# Recognizing a FeoA family protein with a minibinder

This site on a FeoA family protein from Desulfovibrionaceae poses a mixed chemical problem: hydrophobic side chains lie among charged ones and exposed backbone groups. A binder has to cover nonpolar surface while compensating any polar group it takes away from water.

Target sequence: MSLHKTLSSVGSGQTAFVIAIDADNKAKIRLESMGIIPGIEVDVLNNASGPLIVSVGEGRIMVERRVAKRVLVA

Starting 86-residue minibinder: MSLKEKLKKAAERRIKKKDPDIYEEMLEYIDEYFNGEIDEAEAASAWLSAQSGGGGIDASKSKLSNEELLADMREKFEELLEEVEQ

Computed backbone of the complex, before any changes:
């Protein structure tokens, strides 16, 4: 089990459990408003190129890679 | 004036008044793009998300597939560069 895993390292087709968002308050609030919060699962739909595309509940979110590096996951 | 400099001026005109912090982040994204550190889709995503607070884009209502979203992002960035070049 890898320590310091982030959403940006989760491969396409895989699921991640959000532990924490290690970002400034604006980015954190923005992610949370779209449903990316500690304690939920996200499905990574694409992590091959471009921004990450993730599924959270019924939502689909394109997350900048820079920001995904600040989302700690398991 | 280089394409990079023209894009930075466009960011100043369109983003800086709305949110100076996001404007400064956008300057970094532009540098990253021209340094080859991010691709067109990521650059376009950063540009579009900057218009609505940064960090990402809510694509929940889009009818495009994931592959179509990425292709659309690359196309939008090419269109932005063409617009800025003029």

All structures and binding effects here are model predictions, and experiments might disagree. Initially, the binder's helices 2 and 3 face target K26, E64 and R66, a long loop follows the strand carrying target R60 to M62, and helix 4 covers target P51 and I53.

## 1. I57L + A59V

In the binder's long loop, I57 and A59 form backbone hydrogen bonds with target M62 and R60, respectively, and A59 also rests against M62. Predicted binding is stronger, and this becomes the working design. Both bonds persist, while V59 adds contact with target R60 and I61. Valine's branched side chain may suit this strand-like pairing, although neither replacement is tested alone.

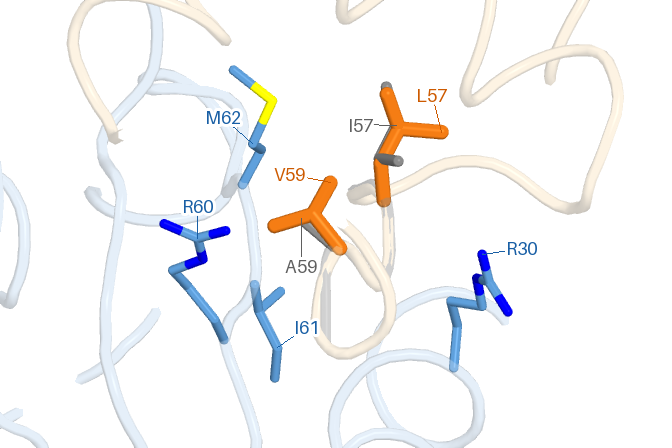
I57L + A59V beside target R60, I61 and M62, with old side chains gray, new ones orange and target residues blue. Here and below, any dashes link polar atoms that lie close in one sampled model; only those that persist from model to model count as bonds in the text.

## 2. S60E + S62K

Both loop serines hydrogen-bond with target R60, and binder S60 also touches target G59. This design is expected to be a much weaker binder. Binder E60 keeps only the backbone pairing and K62 finds no steady partner, suggesting that small polar residues fit this stretch better.

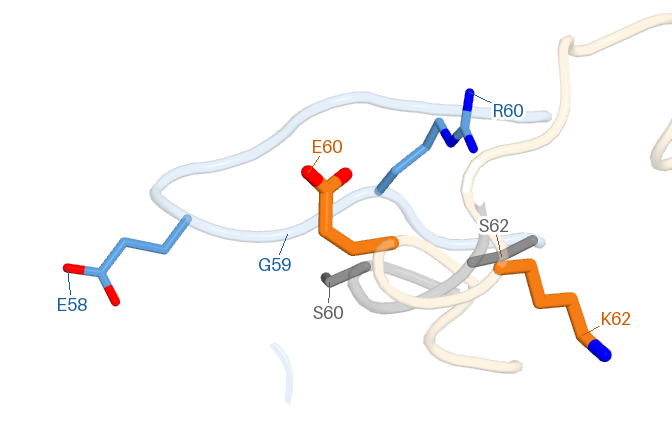
S60E + S62K near target E58, G59 and R60.

## 3. A46Q + D58N

Binder A46, in helix 3, grazes target E64, while loop residue D58 brushes target M34 and R60. Predicted binding is much weaker. The complex cannot be modelled reliably, so the cause remains open.

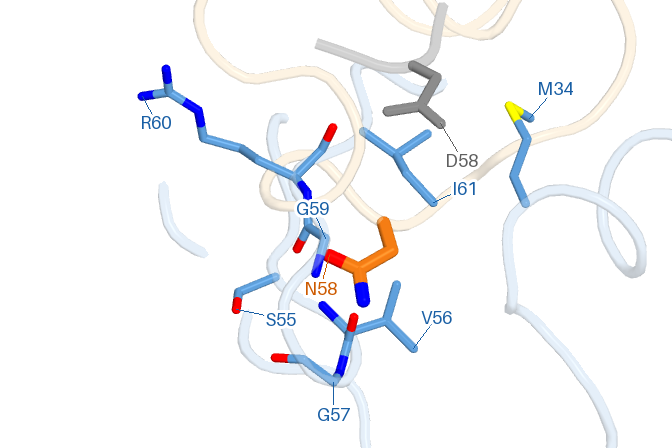
D58N laid onto the earlier design's pose, near target M34 and R60.

## 4. D21S + A46G

Binder D21, in helix 2, forms a salt bridge with target K26, and A46 lies at the fringe of target E64. The pair weakens predicted binding. S21 makes no lasting contact, and G46 stays peripheral. The lost charge pair or glycine's tendency to loosen helices could be responsible.

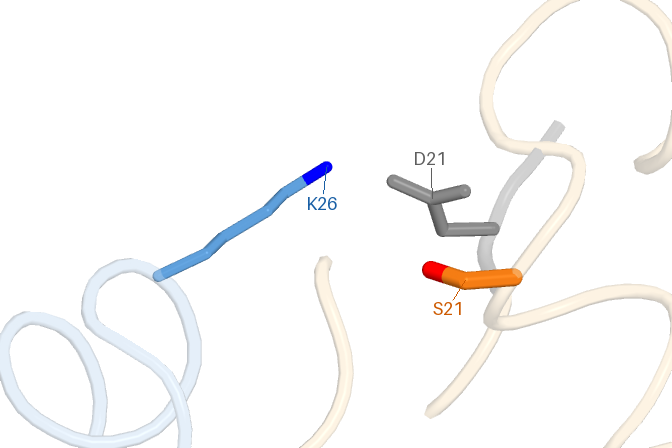
D21S beside target K26.

## 5. G55P

Binder G55, in the long loop, only skims target L31, V67 and their neighbors. With proline, predicted binding is stronger, and the replacement is carried forward. P55 nestles against target A27, R30, L31 and V67, and its backbone hydrogen-bonds to R30. The ring probably fills a largely nonpolar hollow while restraining a flexible, glycine-rich loop.

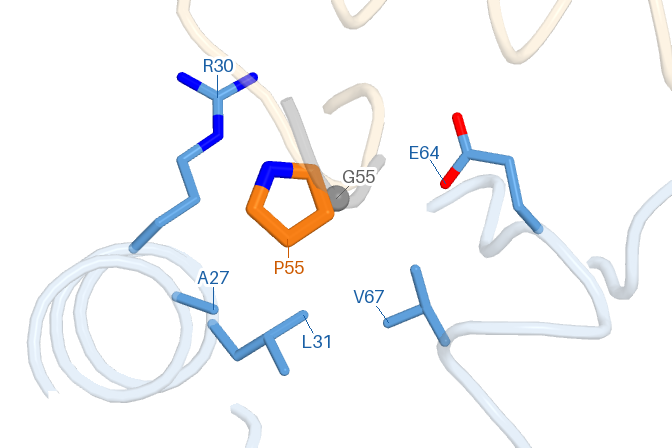
G55P among target A27, R30, L31 and V67.

## 6. E32H

Binder E32, in helix 2, pairs its charge with target R66. Predicted binding is essentially unchanged, and the working design stays. H32 has no stable target contact, so this salt bridge appears dispensable.

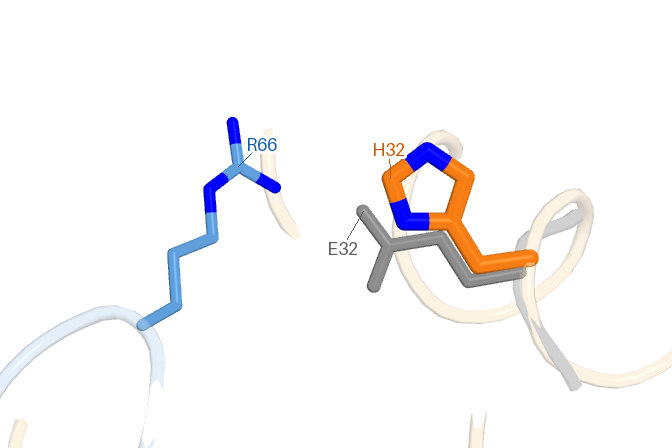
E32H beside target R66.

## 7. P55I + V59L

Binder P55 occupies the hollow by target R30, and V59 lies against target R60 and I61. A much weaker binder is expected. I55 lacks proline's contact with target V67 and its hydrogen bond to R30, while L59 keeps its backbone pairing and reaches target M62. Altered loop geometry may be the cost, though either replacement could contribute.

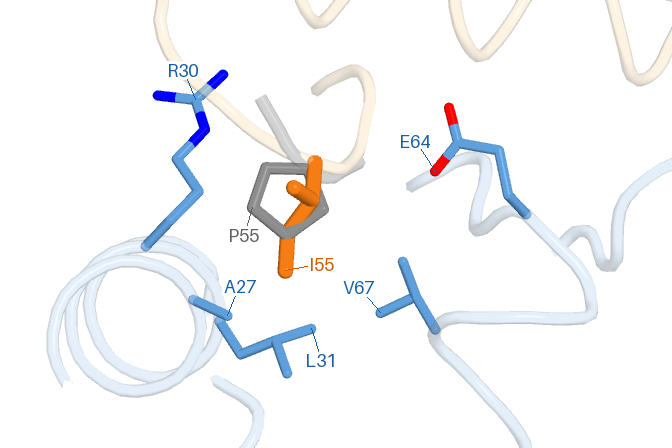
P55I near target A27, R30, L31 and V67.

## 8. A41D + N66P

Binder A41, in helix 3, lightly touches target G50 and P51. N66, in helix 4, contacts target L45 and I53 and hydrogen-bonds to R60. Predicted binding is stronger, so both replacements enter the working design. D41 remains marginal, and P66 keeps the nonpolar contacts without the hydrogen bond. The contacts offer no clear explanation, although proline may stabilize the start of helix 4.

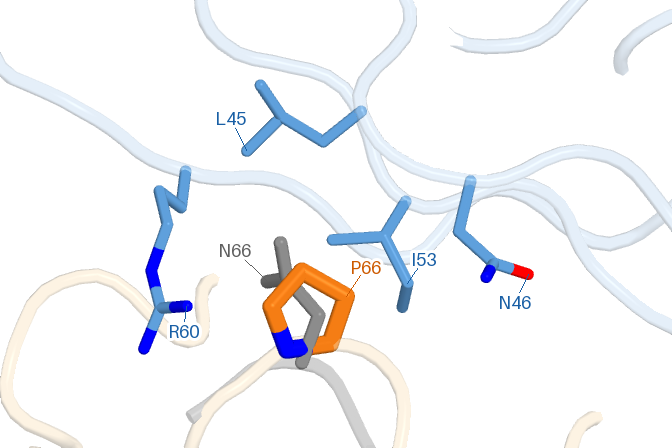
N66P beside target L45, N46, I53 and R60.

## 9. Y29I + P55I

Binder Y29, in helix 2, leans on target R66, while P55 sits against target A27, R30, L31 and V67. This design is expected to be a weaker binder. I29 still meets target R66. I55 gains target M34 and a backbone bond with E64, but gives up A27 and the bond to R30. These gains may not make up for proline's shape, though losing tyrosine could also matter.

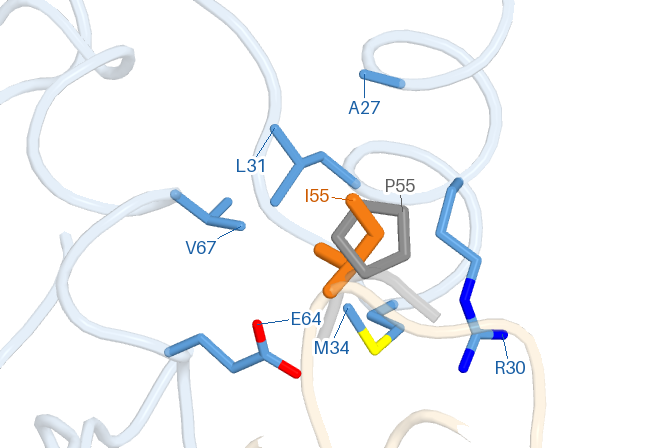
P55I among target R30, L31, M34, E64 and V67.

## 10. G54E

Binder G54, in the loop, makes only glancing contact with target R30. Predicted binding becomes much weaker. E54 forms no salt bridge with that arginine, and neighboring P55 loses its contact with target A27 and its bond to R30. Glycine probably permits a backbone turn that seats the proline.

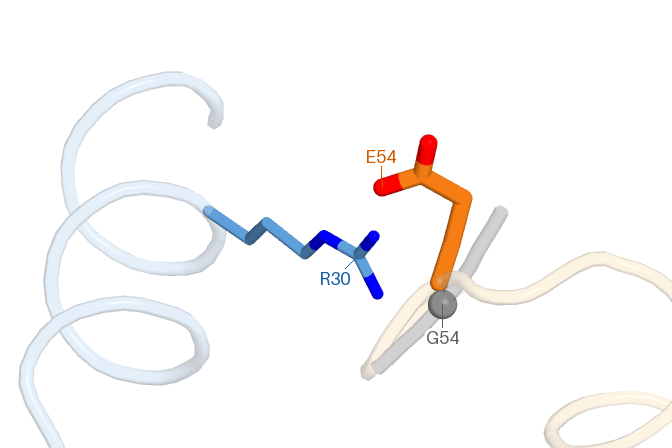
G54E beside target R30.

## 11. E32Q + L57M

Binder E32 forms a salt bridge with target R66, and L57 meets target M62 through packing and backbone pairing. Predicted binding is about the same, and neither replacement is kept. Q32 hydrogen-bonds to target R66, binder E28 picks up a salt bridge there, and M57 reproduces leucine's contacts, which may explain the tolerance.

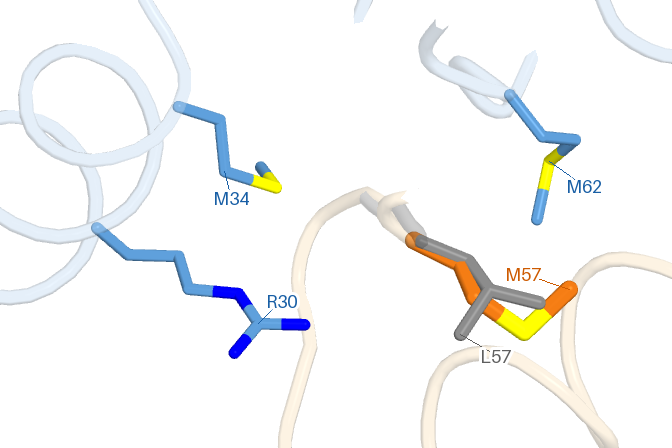
L57M near target R30, M34 and M62.

## 12. S45A + M73K

Binder S45, in helix 3, contacts target P51 and M62, while M73, in helix 4, touches target P51. The result is expected to be a stronger binder and becomes the working design. A45 retains serine's partners, K73 lies against target M62, and binder E42 gains contacts with target E64 and R65. Alanine may favor the helix and suit its nonpolar neighbors, but its effect cannot be separated from lysine's.

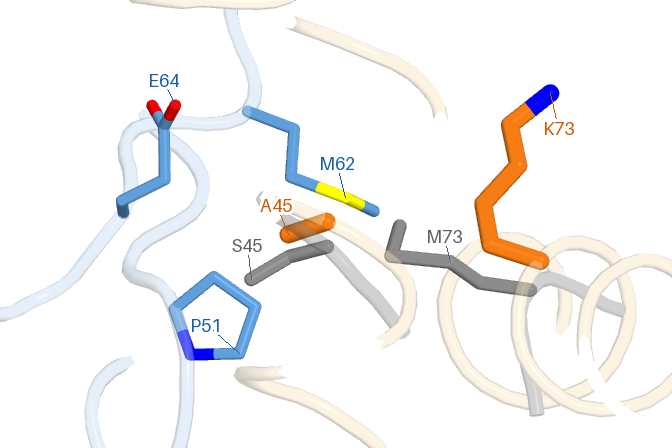
S45A + M73K near target P51, M62 and E64.

## 13. D19Q + S60W

Binder D19, in a loop, pairs with the charge of target K26, and S60 bonds to target R60 through both backbone and hydroxyl. Predicted binding is weaker. Q19 hardly reaches the lysine, and W60 keeps the backbone pairing but loses the side-chain bond. Either missing polar interaction could account for the decline.

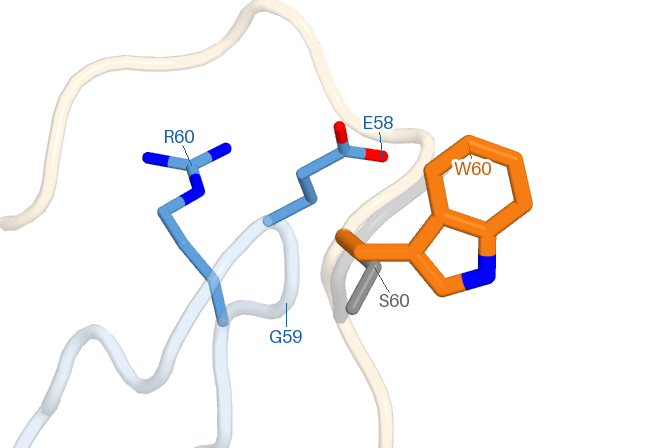
S60W beside target E58, G59 and R60.

## 14. P55I + G56I

Binder P55 fills the hollow by target L31, and G56's backbone hydrogen-bonds to target R30 and E64. With both replaced, predicted binding is much weaker. I55 loses target L31, while I56 trades glycine's hydrogen bonds for packing against target R30, M34, I61 and V63. Added bulk seems a poor substitute for the loop's backbone fit.

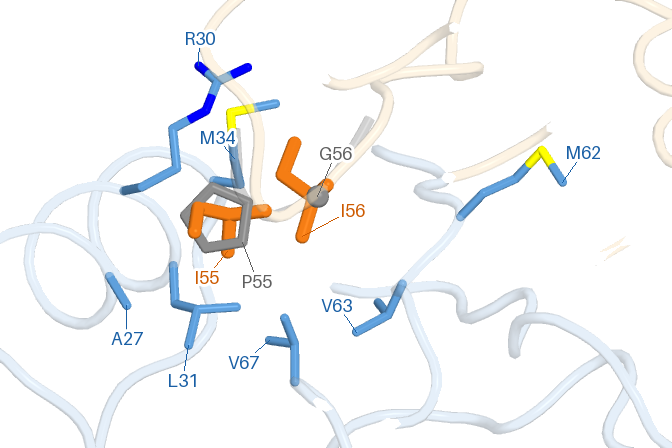
P55I + G56I among target A27, R30, M34, V63 and V67.

## 15. E32D + L70P

Binder E32 pairs with target R66, and L70, in helix 4, covers target P51 and I53. Predicted binding scarcely changes, leaving the working design in place. D32 preserves the salt bridge, but P70 only brushes target N46 and M62. Renewed contact between binder P66 and target I53 may offset that loss.

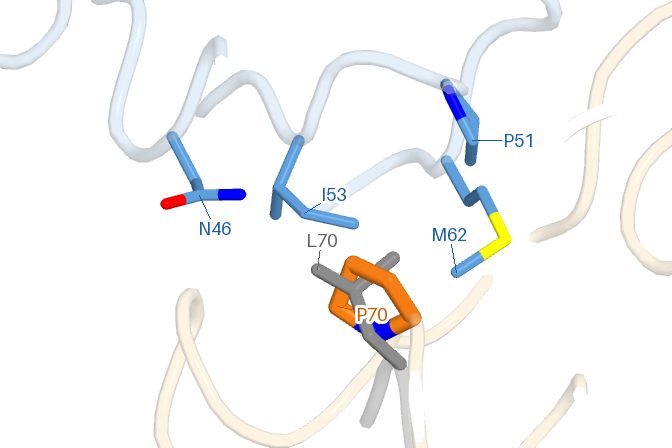
L70P near target N46, P51, I53 and M62.

## 16. E32P + E42L

Binder E32 pairs with target R66, while E42, in helix 3, lies against target E64 and R65 and hydrogen-bonds to the backbone of R65 and R66. This design is expected to be a much weaker binder. P32 loses contact, and L42 touches target G50 and P51 instead. Leucine cannot supply glutamate's hydrogen bonds, a plausible cause, although proline may also disrupt helix 2.

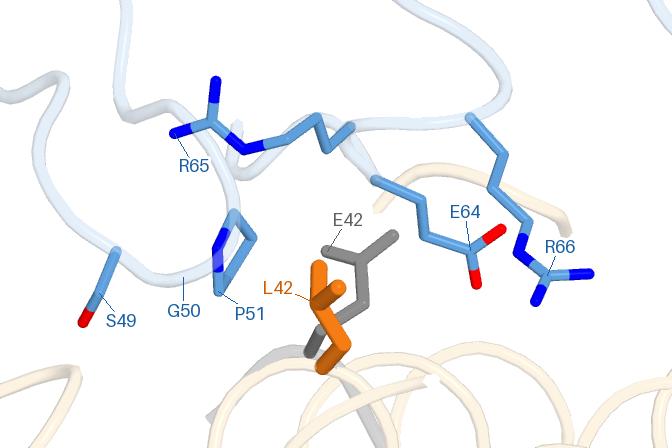
E42L near target G50, P51, E64, R65 and R66.

## 17. S49D

Binder S49, in helix 3, hydrogen-bonds to target E64. Aspartate makes predicted binding much weaker. D49 puts a negative charge against that glutamate, and binder E42, P55 and G56 each lose an interaction. Charge repulsion probably unsettles the surrounding interface.

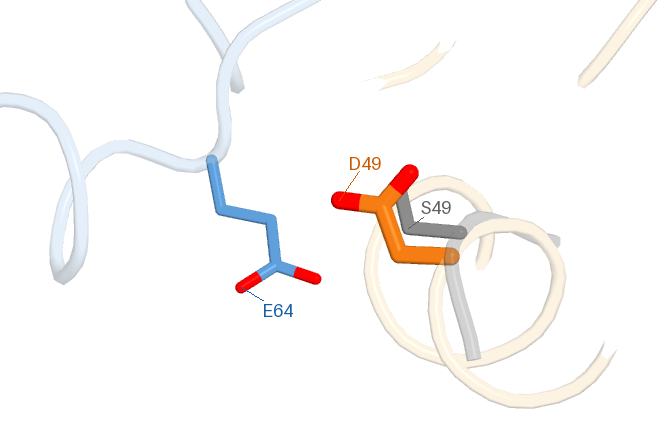
S49D beside target E64.

## 18. D21R + E42I

Binder D21 forms a salt bridge with target K26, and E42 bonds to the backbone of target R65 and R66. Predicted binding is much weaker. R21 merely grazes target D24, and I42 contacts only target G50. Both replacements remove polar interactions, so both may contribute.

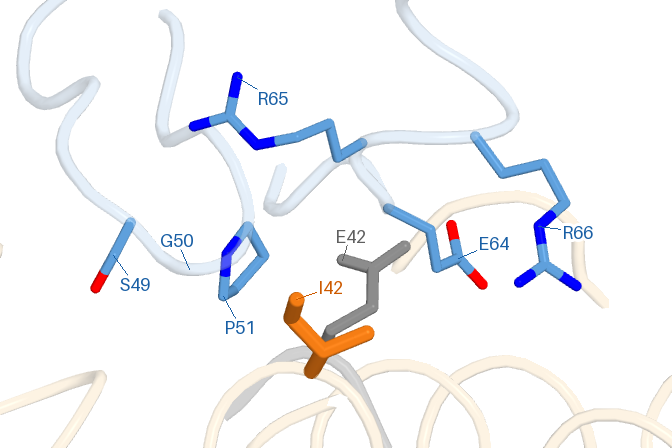
E42I near target G50, E64, R65 and R66.

## What the target wants

The best design overall is design 12, which carries I57L + A59V, G55P, A41D + N66P and S45A + M73K. Its interface is modelled with confidence, and its predicted binding is much stronger than that of the starting design.

Final sequence: MSLKEKLKKAAERRIKKKDPDIYEEMLEYIDEYFNGEIDEDEAAAAWLSAQSGGPGLDVSKSKLSPEELLADKREKFEELLEEVEQ

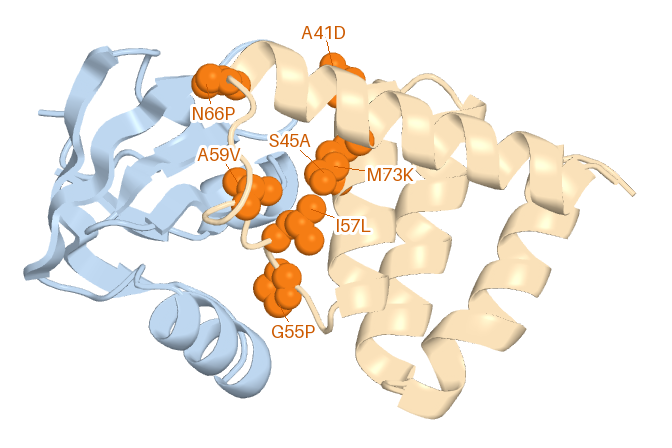
The final complex, with the target pale blue, the binder pale orange and side chains that differ from the start as orange spheres.

The predictions favor a binder loop that matches the target's shape and backbone. This means glycine at 54 and 56, proline at 55, hydrophobic residues at 57 and 59 along the target strand, and small polar serines at 60 and 62. Among the retained replacements, only G55P shows its benefit in isolation.

Around that loop, they favor binder acids at 19 and 21 facing target K26, glutamate at 42 for the backbone of target R65 and R66, and a neutral hydrogen-bond donor at 49 for target E64. Binder A45, P66 and K73 supply packing in the favored combination, while positions 32 and 70 appear more tolerant. The predictions argue against a negative charge beside target E64, bulky replacements at binder positions 54 to 56, and, on the evidence of paired replacements, a hydrophobic side chain at binder position 42.